# Mutating a minibinder against a pyrophosphokinase

The target is 2-amino-4-hydroxy-6-hydroxymethyldihydropteridine pyrophosphokinase from an Opitutae bacterium.

Target sequence: MSADVYIGLGANLGNPLTTFEKCLPLIEGYSQIISRSRIYRSAPYGFVDQPSFINAAIRIETNLPPLDLLKKLQETEKNLGKKVIRKNGPRVIDLDLLLYDELSLENDDLVIPHPRILDRDFVLLPLLDLNPELSHPFWAPKTLKSALSGLQQKFVENDPEPW

Starting binder sequence: DPPPDELREKFRAVSRELSRASKAGAPASELRAILDAWMDDMRRRFAGHRALNRLTELFGRQLASYYRGE

Co-folded model of the target and the binder:
Amino acid sequence: MSADVYIGLGANLGNPLTTFEKCLPLIEGYSQIISRSRIYRSAPYGFVDQPSFINAAIRIETNLPPLDLLKKLQETEKNLGKKVIRKNGPRVIDLDLLLYDELSLENDDLVIPHPRILDRDFVLLPLLDLNPELSHPFWAPKTLKSALSGLQQKFVENDPEPW
Amino acid sequence: DPPPDELREKFRAVSRELSRASKAGAPASELRAILDAWMDDMRRRFAGHRALNRLTELFGRQLASYYRGE
């Protein structure tokens, strides 16, 4: 029984697009990649003295339970050189578990839906690329489009690029 | 028309309570009691609010499946 999952990607160190490309075969080791968003460039959130980010999202199918999938994503980040140095600082790669089917779960290990989805254009725009009709009961009555329209702060800087 | 935010905040609280009890080795009967008490409380709070009661039942089933294998 496979789950329908959405993963967010972000990076601003080294060659971020090359890092995104290296993620795909690693993630395919434990999932099937269904589709990829476009690539978005964004201003840094929080700590502003760092390079601009690129952000994207992928839609996958997996047989892994949510916590096991999170562990695999964390292993993938570590294999690509992620180090936890500073909150909201520069990073080689973040792989964020955004949604896992329509699961609602919040504990010390795992929060689904990811708490930042509706607050950030660099998450909303890639998700809209993957599924414009994407919804979740925890968001009601908001949609991805209504959340995007309501944002007071925009971080995405330019037109997106194909991926 | 109660705000969904109250349901979400209460869901977060019970989720954390279940997580702590589970990590401390609480038996399945204790986890069941925690969830049942939460469900009863939400049903009282949102009596007459069909949409919130439906969300409560959905969230309760997801917690039961995750923590108790139901």
């Amino acid at each position: 029984m496979s789950a329908d999952v959405y993963i967010g990607l972000g990076a601003n160190l080294g060659n971020p697009l090359t890092t995104f490309e290296k993620c795909l075969p690693l993630i395919e080791g434990y999932s099937q990649i269904i589709s990829r968003s476009r690539i978005y460039r964004s201003a840094p959130y929080g700590f502003v003295d760092q390079p601009s980010f690129i952000n994207a999202a992928i839609r996958i199918e997996t047989n892994l339970p949510p916590l096991d999938l999170l562990k695999k994503l964390q292993e993938t980040e570590k294999n690509l050189g992620k180090k936890v140095i500073r909150k909201n600082g520069p990073r080689v790669i973040d792989l964020d578990l955004l949604l896992y089917d329509e699961l609602s779960l919040e504990n010390d290990d795992l929060v689904i839906p990811h708490p930042r989805i509706l607050d950030r254009d660099f998450v909303l725009l890639p998700l809209l690329d993957l599924n414009p009709e994407l919804s979740h009961p925890f968001w009601a009555p908001k949609t991805l489009k209504s959340a995007l329209s309501g944002l007071q702060q925009k971080f995405v800087e330019n037109d997106p690029e194909p991926w | 028309d109660p705000p969904p935010d109250e349901l979400r905040e209460k869901f977060r609280a019970v989720s954390r309570e279940l997580s702590r009890a589970s990590k401390a080795g609480a038996p399945a009967s204790e986890l069941r009691a925690i969830l049942d008490a939460w469900m009863d409380d939400m049903r009282r709070r949102f009596a007459g609010h069909r949409a919130l009661n439906r969300l409560t039942e959905l969230f309760g089933r997801q917690l039961a499946s995750y923590y108790r294998g139901e």

All structures and binding changes described here come from a computational model judging predicted interfaces, and none is measured.

1. Pro4 to Tyr in the binder likely gives a far better binder than the starting sequence. The starting binder cannot be placed reliably on the target, whereas this one settles with Tyr4, in its first helix, against the target's Ala140 and Pro141. An aromatic ring suits those small nonpolar residues, and losing the proline may also help the helix. This design becomes the parent sequence.

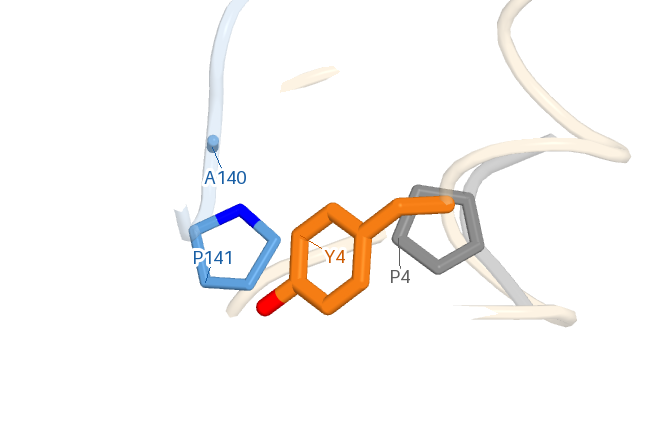
Pro4 to Tyr beside the target's Ala140 and Pro141, with the old side chain in gray, the new one in orange and target residues in blue. In every panel, a dashed line is a polar contact in that particular model; the text goes by what most predictions agree on, which may be fewer bonds.

2. Carrying Gln62 to Ile, Tyr66 to Phe and Tyr67 to Leu, the binder is probably much weaker than the parent sequence. In the parent's third helix, Gln62 hydrogen-bonds to the target backbone at Glu102 and Ser104 and rests against Leu103. Both tyrosines lie on the target's Leu105, and Tyr67 also hydrogen-bonds to its Asn107. The nonpolar replacements cannot make those bonds, which may be why the model no longer finds a reliable arrangement.

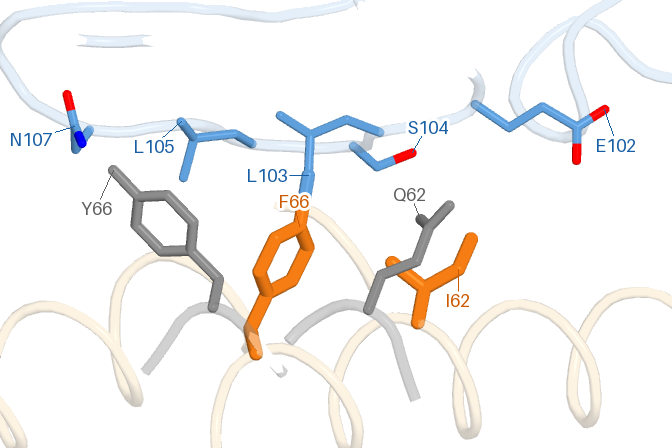
Gln62 to Ile and Tyr66 to Phe, with the target's Glu102, Leu103, Ser104, Leu105 and Asn107.

3. For Phe11 to Val, the prediction is poorer binding than the parent sequence. From the first helix, Phe11 spans the target's Ser104, Leu105 and Phe138, while valine reaches only Phe138. It is still hydrophobic, but apparently too short to bridge these two stretches of the target chain.

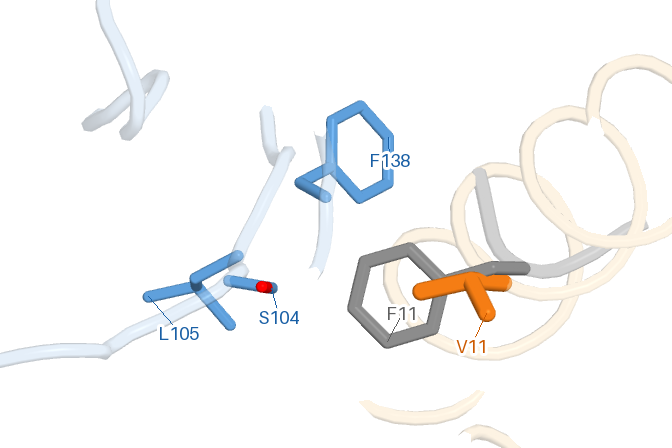
Phe11 to Val, with the target's Ser104, Leu105 and Phe138.

4. In the modelled complex, the Phe11 to Asn variant binds far less favorably than the parent sequence. Where the ring sat among the target's Ser104, Leu105 and Phe138 there is now a small polar amide, and the binder's position becomes uncertain. Since valine costs less, I read this site as needing nonpolar character as well as size.

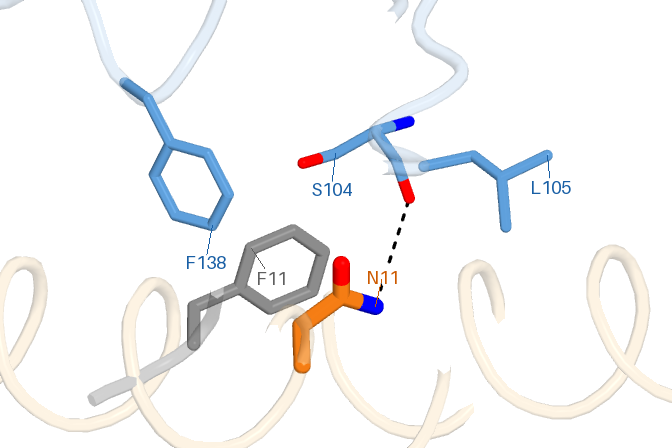
Phe11 to Asn, with the target's Ser104, Leu105 and Phe138.

5. The binder bearing Met39 to Lys and Arg54 to Ala is predicted to engage the target more tightly than the parent sequence does. Neither position, in the second and third helices respectively, touches the target consistently before or after, so the contacts do not explain the gain. An effect on the helical bundle itself is possible. Both mutations join Tyr4 in the new parent sequence.

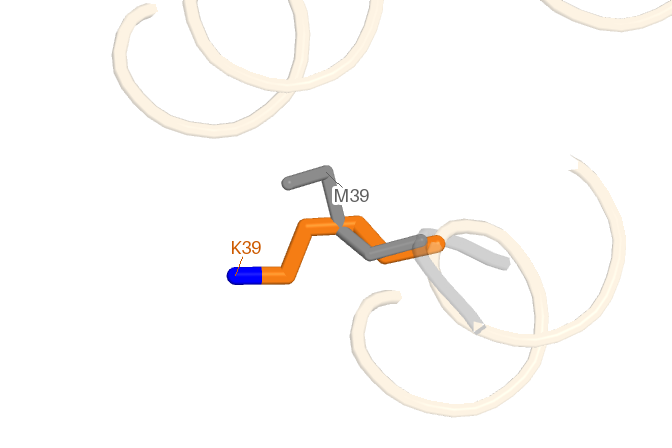
Met39 to Lys, with no target residue near enough to draw.

6. Arg50 to Ala has essentially no computed effect on binding relative to the parent sequence. Neither the arginine nor the alanine at this third-helix position holds a contact with the target, so the long, charged side chain seems dispensable for the interaction. The parent sequence stays as it is, with Arg50.

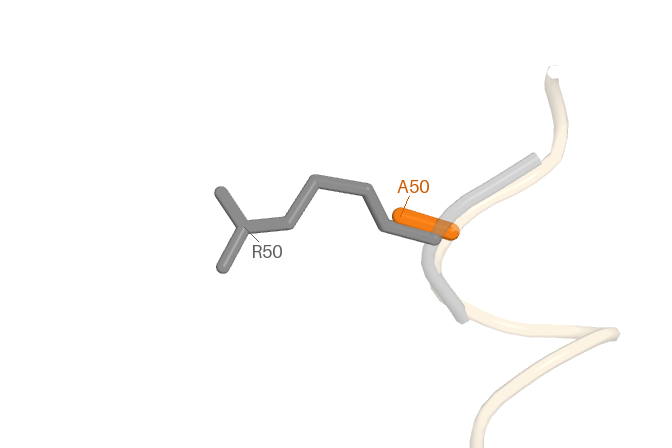
Arg50 to Ala, with no target residue within drawing range.

7. Pro3 to Asp with Arg8 to Tyr likely makes a far poorer binder than the parent sequence. Pro3 has no regular partner, but Arg8, in the first helix, hydrogen-bonds to the target backbone at Phe138 and Ala140 and lies against Phe138. The variant has no dependable placement. I suspect the loss of arginine's flexible, multiple hydrogen-bond donors, although the aspartate could contribute.

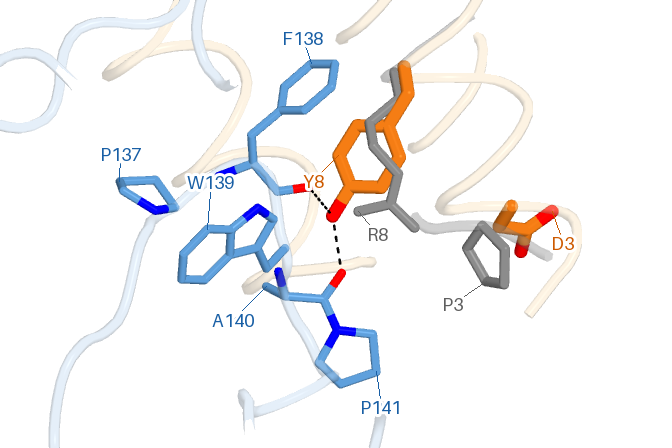
Arg8 to Tyr and Pro3 to Asp, with the target's Pro137, Phe138, Trp139, Ala140 and Pro141.

8. With Arg16 to Gln and Tyr67 to Ser, the binder is probably much weaker than the parent sequence. Arg16, in the first helix, forms a salt bridge with the target's Glu106; the neutral glutamine only grazes Glu106 and Asn107. Ser67 gives up the tyrosine's hold on the target's Leu105 and Asn107. The binder's Tyr66 picks up a hydrogen bond to Asn107 and its Gln62 now leans on the target's Ser104, but these apparently fail to compensate.

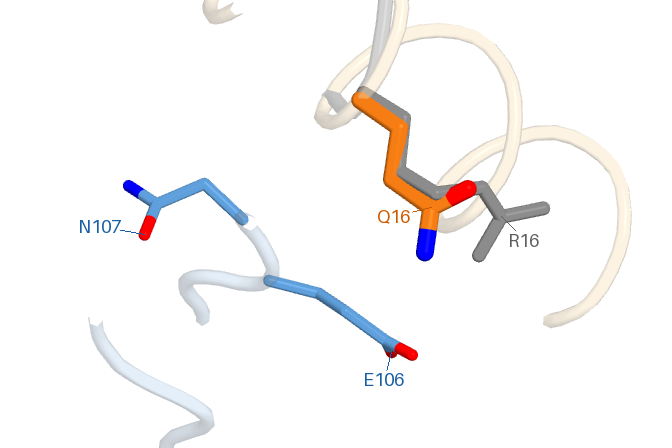
Arg16 to Gln, with the target's Glu106 and Asn107.

9. Taking Arg8 to Glu, Phe11 to His and Arg16 to Met together, the expected result is much poorer binding than the parent sequence. The model cannot settle on how this binder sits. Glutamate cannot donate Arg8's hydrogen bonds to the target backbone, histidine is a more polar partner for the target's Leu105 and Phe138, and methionine has no charge to pair with its Glu106. Any of the three could be damaging.

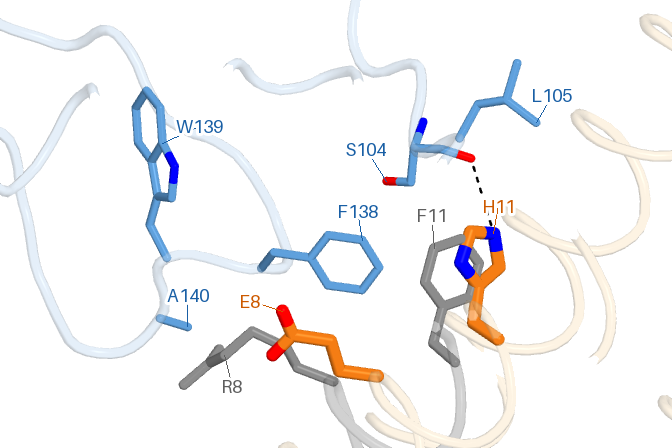
Phe11 to His and Arg8 to Glu, with the target's Ser104, Leu105, Phe138, Trp139 and Ala140.

10. The Arg12 to Tyr variant is predicted to bind less favorably than the parent sequence. Both side chains reach from the first helix to lie against the target's Glu106 and Phe138, but only arginine forms a salt bridge with Glu106. With the same neighbors retained, this comparison suggests that the positive charge matters and that bulk alone is not enough.

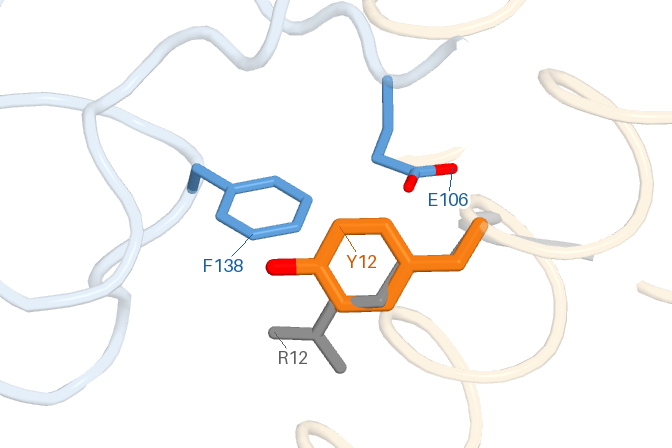
Arg12 to Tyr, with the target's Glu106 and Phe138.

11. The binder bearing Leu58 to Ala is expected to hold the target less tightly than the parent sequence does. Leu58, in the third helix, rests on the target's Pro137, and alanine falls short of it. One turn along, the binder's Gln62 also loses its hydrogen bonds to the target backbone at Glu102 and Ser104. The leucine may therefore help seat the helix as well as covering the proline.

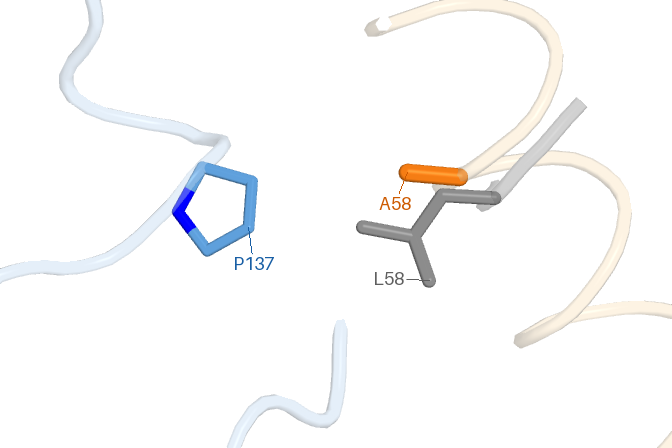
Leu58 to Ala, with the target's Pro137.

12. Phe11 to Ser comes out strongly unfavorable in the model, compared with the parent sequence. Serine loses the target's Ser104 and Leu105 and only brushes Phe138. The single mutations here now form a consistent series: a smaller nonpolar residue is predicted to weaken binding, and a small polar one to weaken it much more.

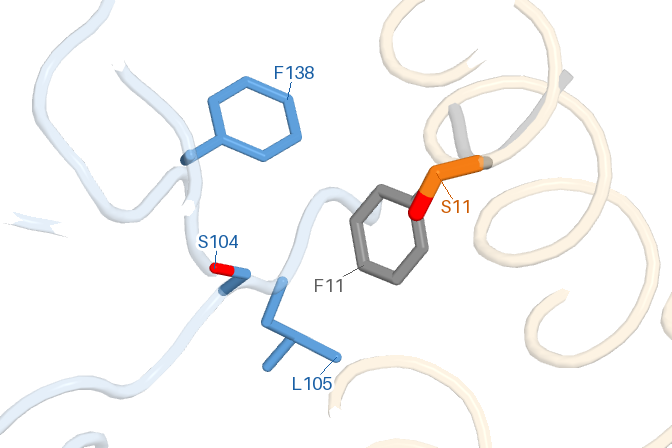
Phe11 to Ser, with the target's Ser104, Leu105 and Phe138.

13. Leu7 to His, Ser65 to Asn and Arg68 to Ile likely give a better binder than the parent sequence. Position 7 is in the first helix and the other two are in the third, and none makes a lasting contact with the target in either form. The contacts offer no explanation, and no one mutation can be credited. All three are carried into the new parent sequence.

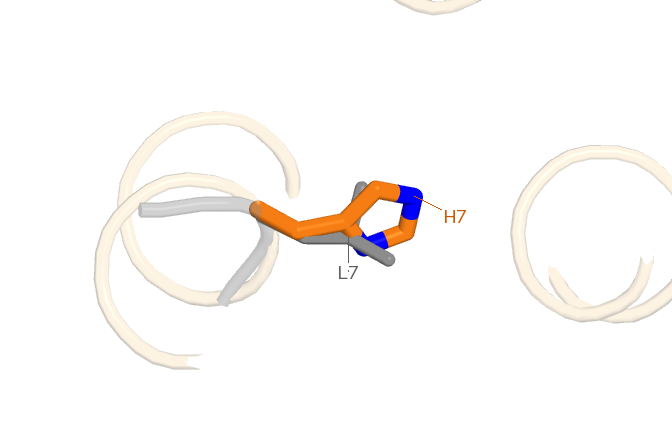
Leu7 to His, with no target residue close enough to show.

14. Carrying Arg8 to Met and Tyr66 to Arg, the binder is probably far weaker than the parent sequence. Methionine keeps much of Arg8's length but cannot make its hydrogen bonds to the target backbone at Phe138 and Ala140. Arg66 puts a charge where an aromatic ring covered the target's Leu105. No well-defined complex emerges, and either mismatch could be responsible.

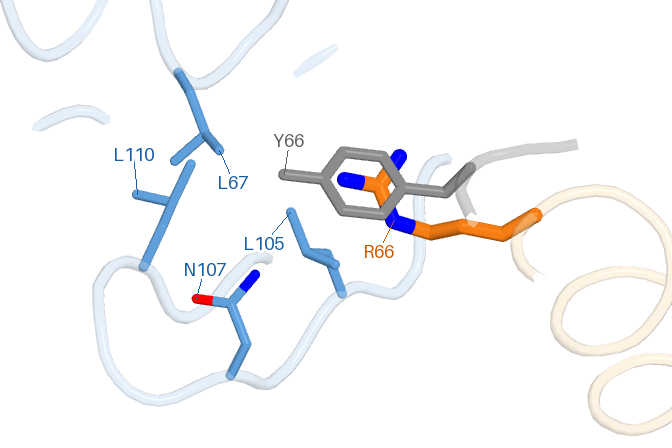
Tyr66 to Arg, with the target's Leu67, Leu105, Asn107 and Leu110.

15. For Phe59 to Lys with Tyr67 to His, the model predicts much poorer binding than the parent sequence. Phe59, in the third helix, nestles against the target's Ser104, Pro137 and Phe138, a largely nonpolar spot where lysine's charge should be costly to bury. Histidine is also shorter than Tyr67 and may miss the target's Leu105 and Asn107. The binder's placement is too uncertain to check either idea.

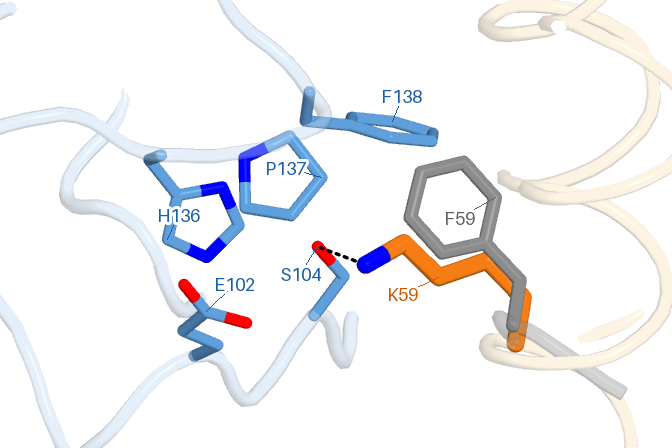
Phe59 to Lys, with the target's Glu102, Ser104, His136, Pro137 and Phe138.

16. In the computed complex, the variant with Arg8 to Gln, Arg16 to Leu and Lys23 to Ile binds far less favorably than the parent sequence. Gln8 keeps the packing and backbone hydrogen bond at the target's Phe138 but loses the bond to Ala140. In this parent, Arg16 pairs with both Glu106 and Asp108 of the target and touches Asn107; leucine keeps only Asn107. Ile23 loses the lysine's salt bridge to the target's Asp109. Stripping three positive charges from the first helix plausibly leaves it a poor match for this acidic stretch.

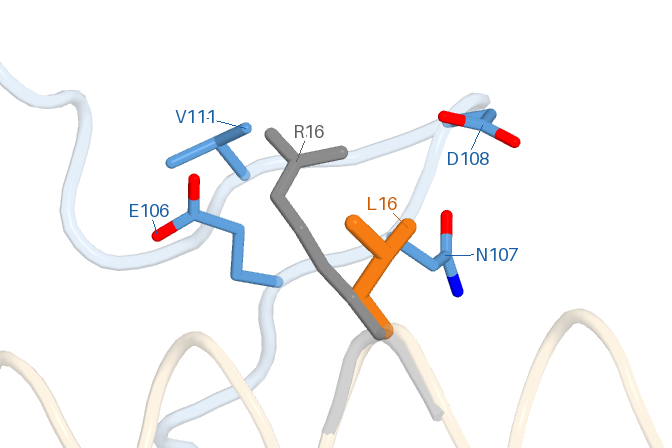
Arg16 to Leu, with the target's Glu106, Asn107, Asp108 and Val111.

17. The binder bearing Lys23 to Arg and Leu63 to Glu is predicted to engage the target much less tightly than the parent sequence does. Arg23 preserves the salt bridge to the target's Asp109. In the third helix, Leu63 lightly touches the target's Leu105, whereas glutamate just reaches Ser104. The first helix also loses packing, with its Phe11, Ser15 and Arg16 coming off the target's Leu105, Glu106 and Asn107 respectively. I suspect that the new negative charge beside a hydrophobic patch shifts the binder, though neither mutation is tested alone.

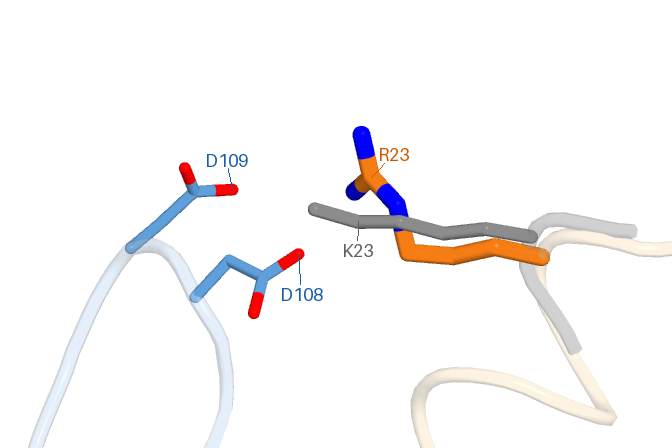
Lys23 to Arg, with the target's Asp108 and Asp109.

The best design overall is design 13, which carries Pro4 to Tyr, Leu7 to His, Met39 to Lys, Arg54 to Ala, Ser65 to Asn and Arg68 to Ile. It has a confidently modelled interface and is predicted to bind far better than the starting binder.

Final binder sequence: DPPYDEHREKFRAVSRELSRASKAGAPASELRAILDAWKDDMRRRFAGHRALNALTELFGRQLANYYIGE

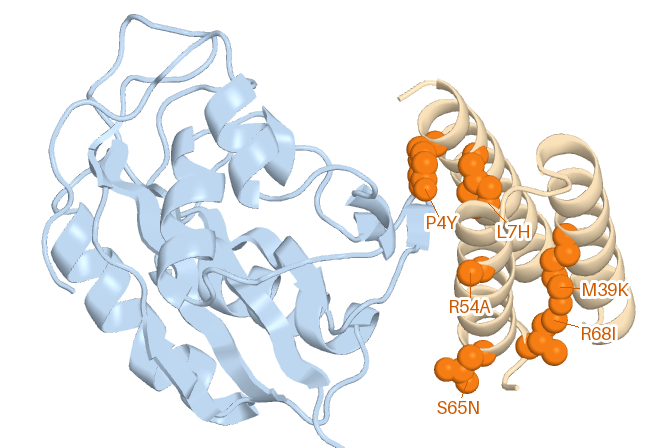
The whole final complex, with the target in pale blue, the binder in pale orange and the side chains that differ from the start as orange spheres.

For this target, the predictions favor a binder whose first and third helices bring large nonpolar side chains to the target's Leu105 and its Pro137 to Pro141 segment. Single mutations support an aromatic ring at binder position 4 against Ala140 and Pro141, a phenylalanine at 11 bridging Leu105 and Phe138, and a leucine at 58 on Pro137. In the final model, the binder's Leu55 and Phe59 add to the cover over Pro137, and its Tyr66 and Tyr67 lie on Leu105.

Around that core, the predictions favor positive charge facing the target's Glu106, Asp108 and Asp109, supplied by the binder's Arg12, Arg16 and Lys23. They also favor side chains that hydrogen-bond to exposed target backbone: Arg8 at Phe138 and Ala140, Ser15 at Glu106, and Gln62 at Glu102 and Ser104. Of these charged and polar residues, only Arg12 is tested alone; the rest are inferred from contacts or combined mutations.

The changes to avoid, by these predictions, are shrinking the hydrophobic anchors, putting polar or charged groups into the nonpolar patch, and removing the basic residues or hydrogen-bond donors around it. Positions away from the target leave more room for change, and some combinations there improve predicted binding for reasons the contacts do not reveal.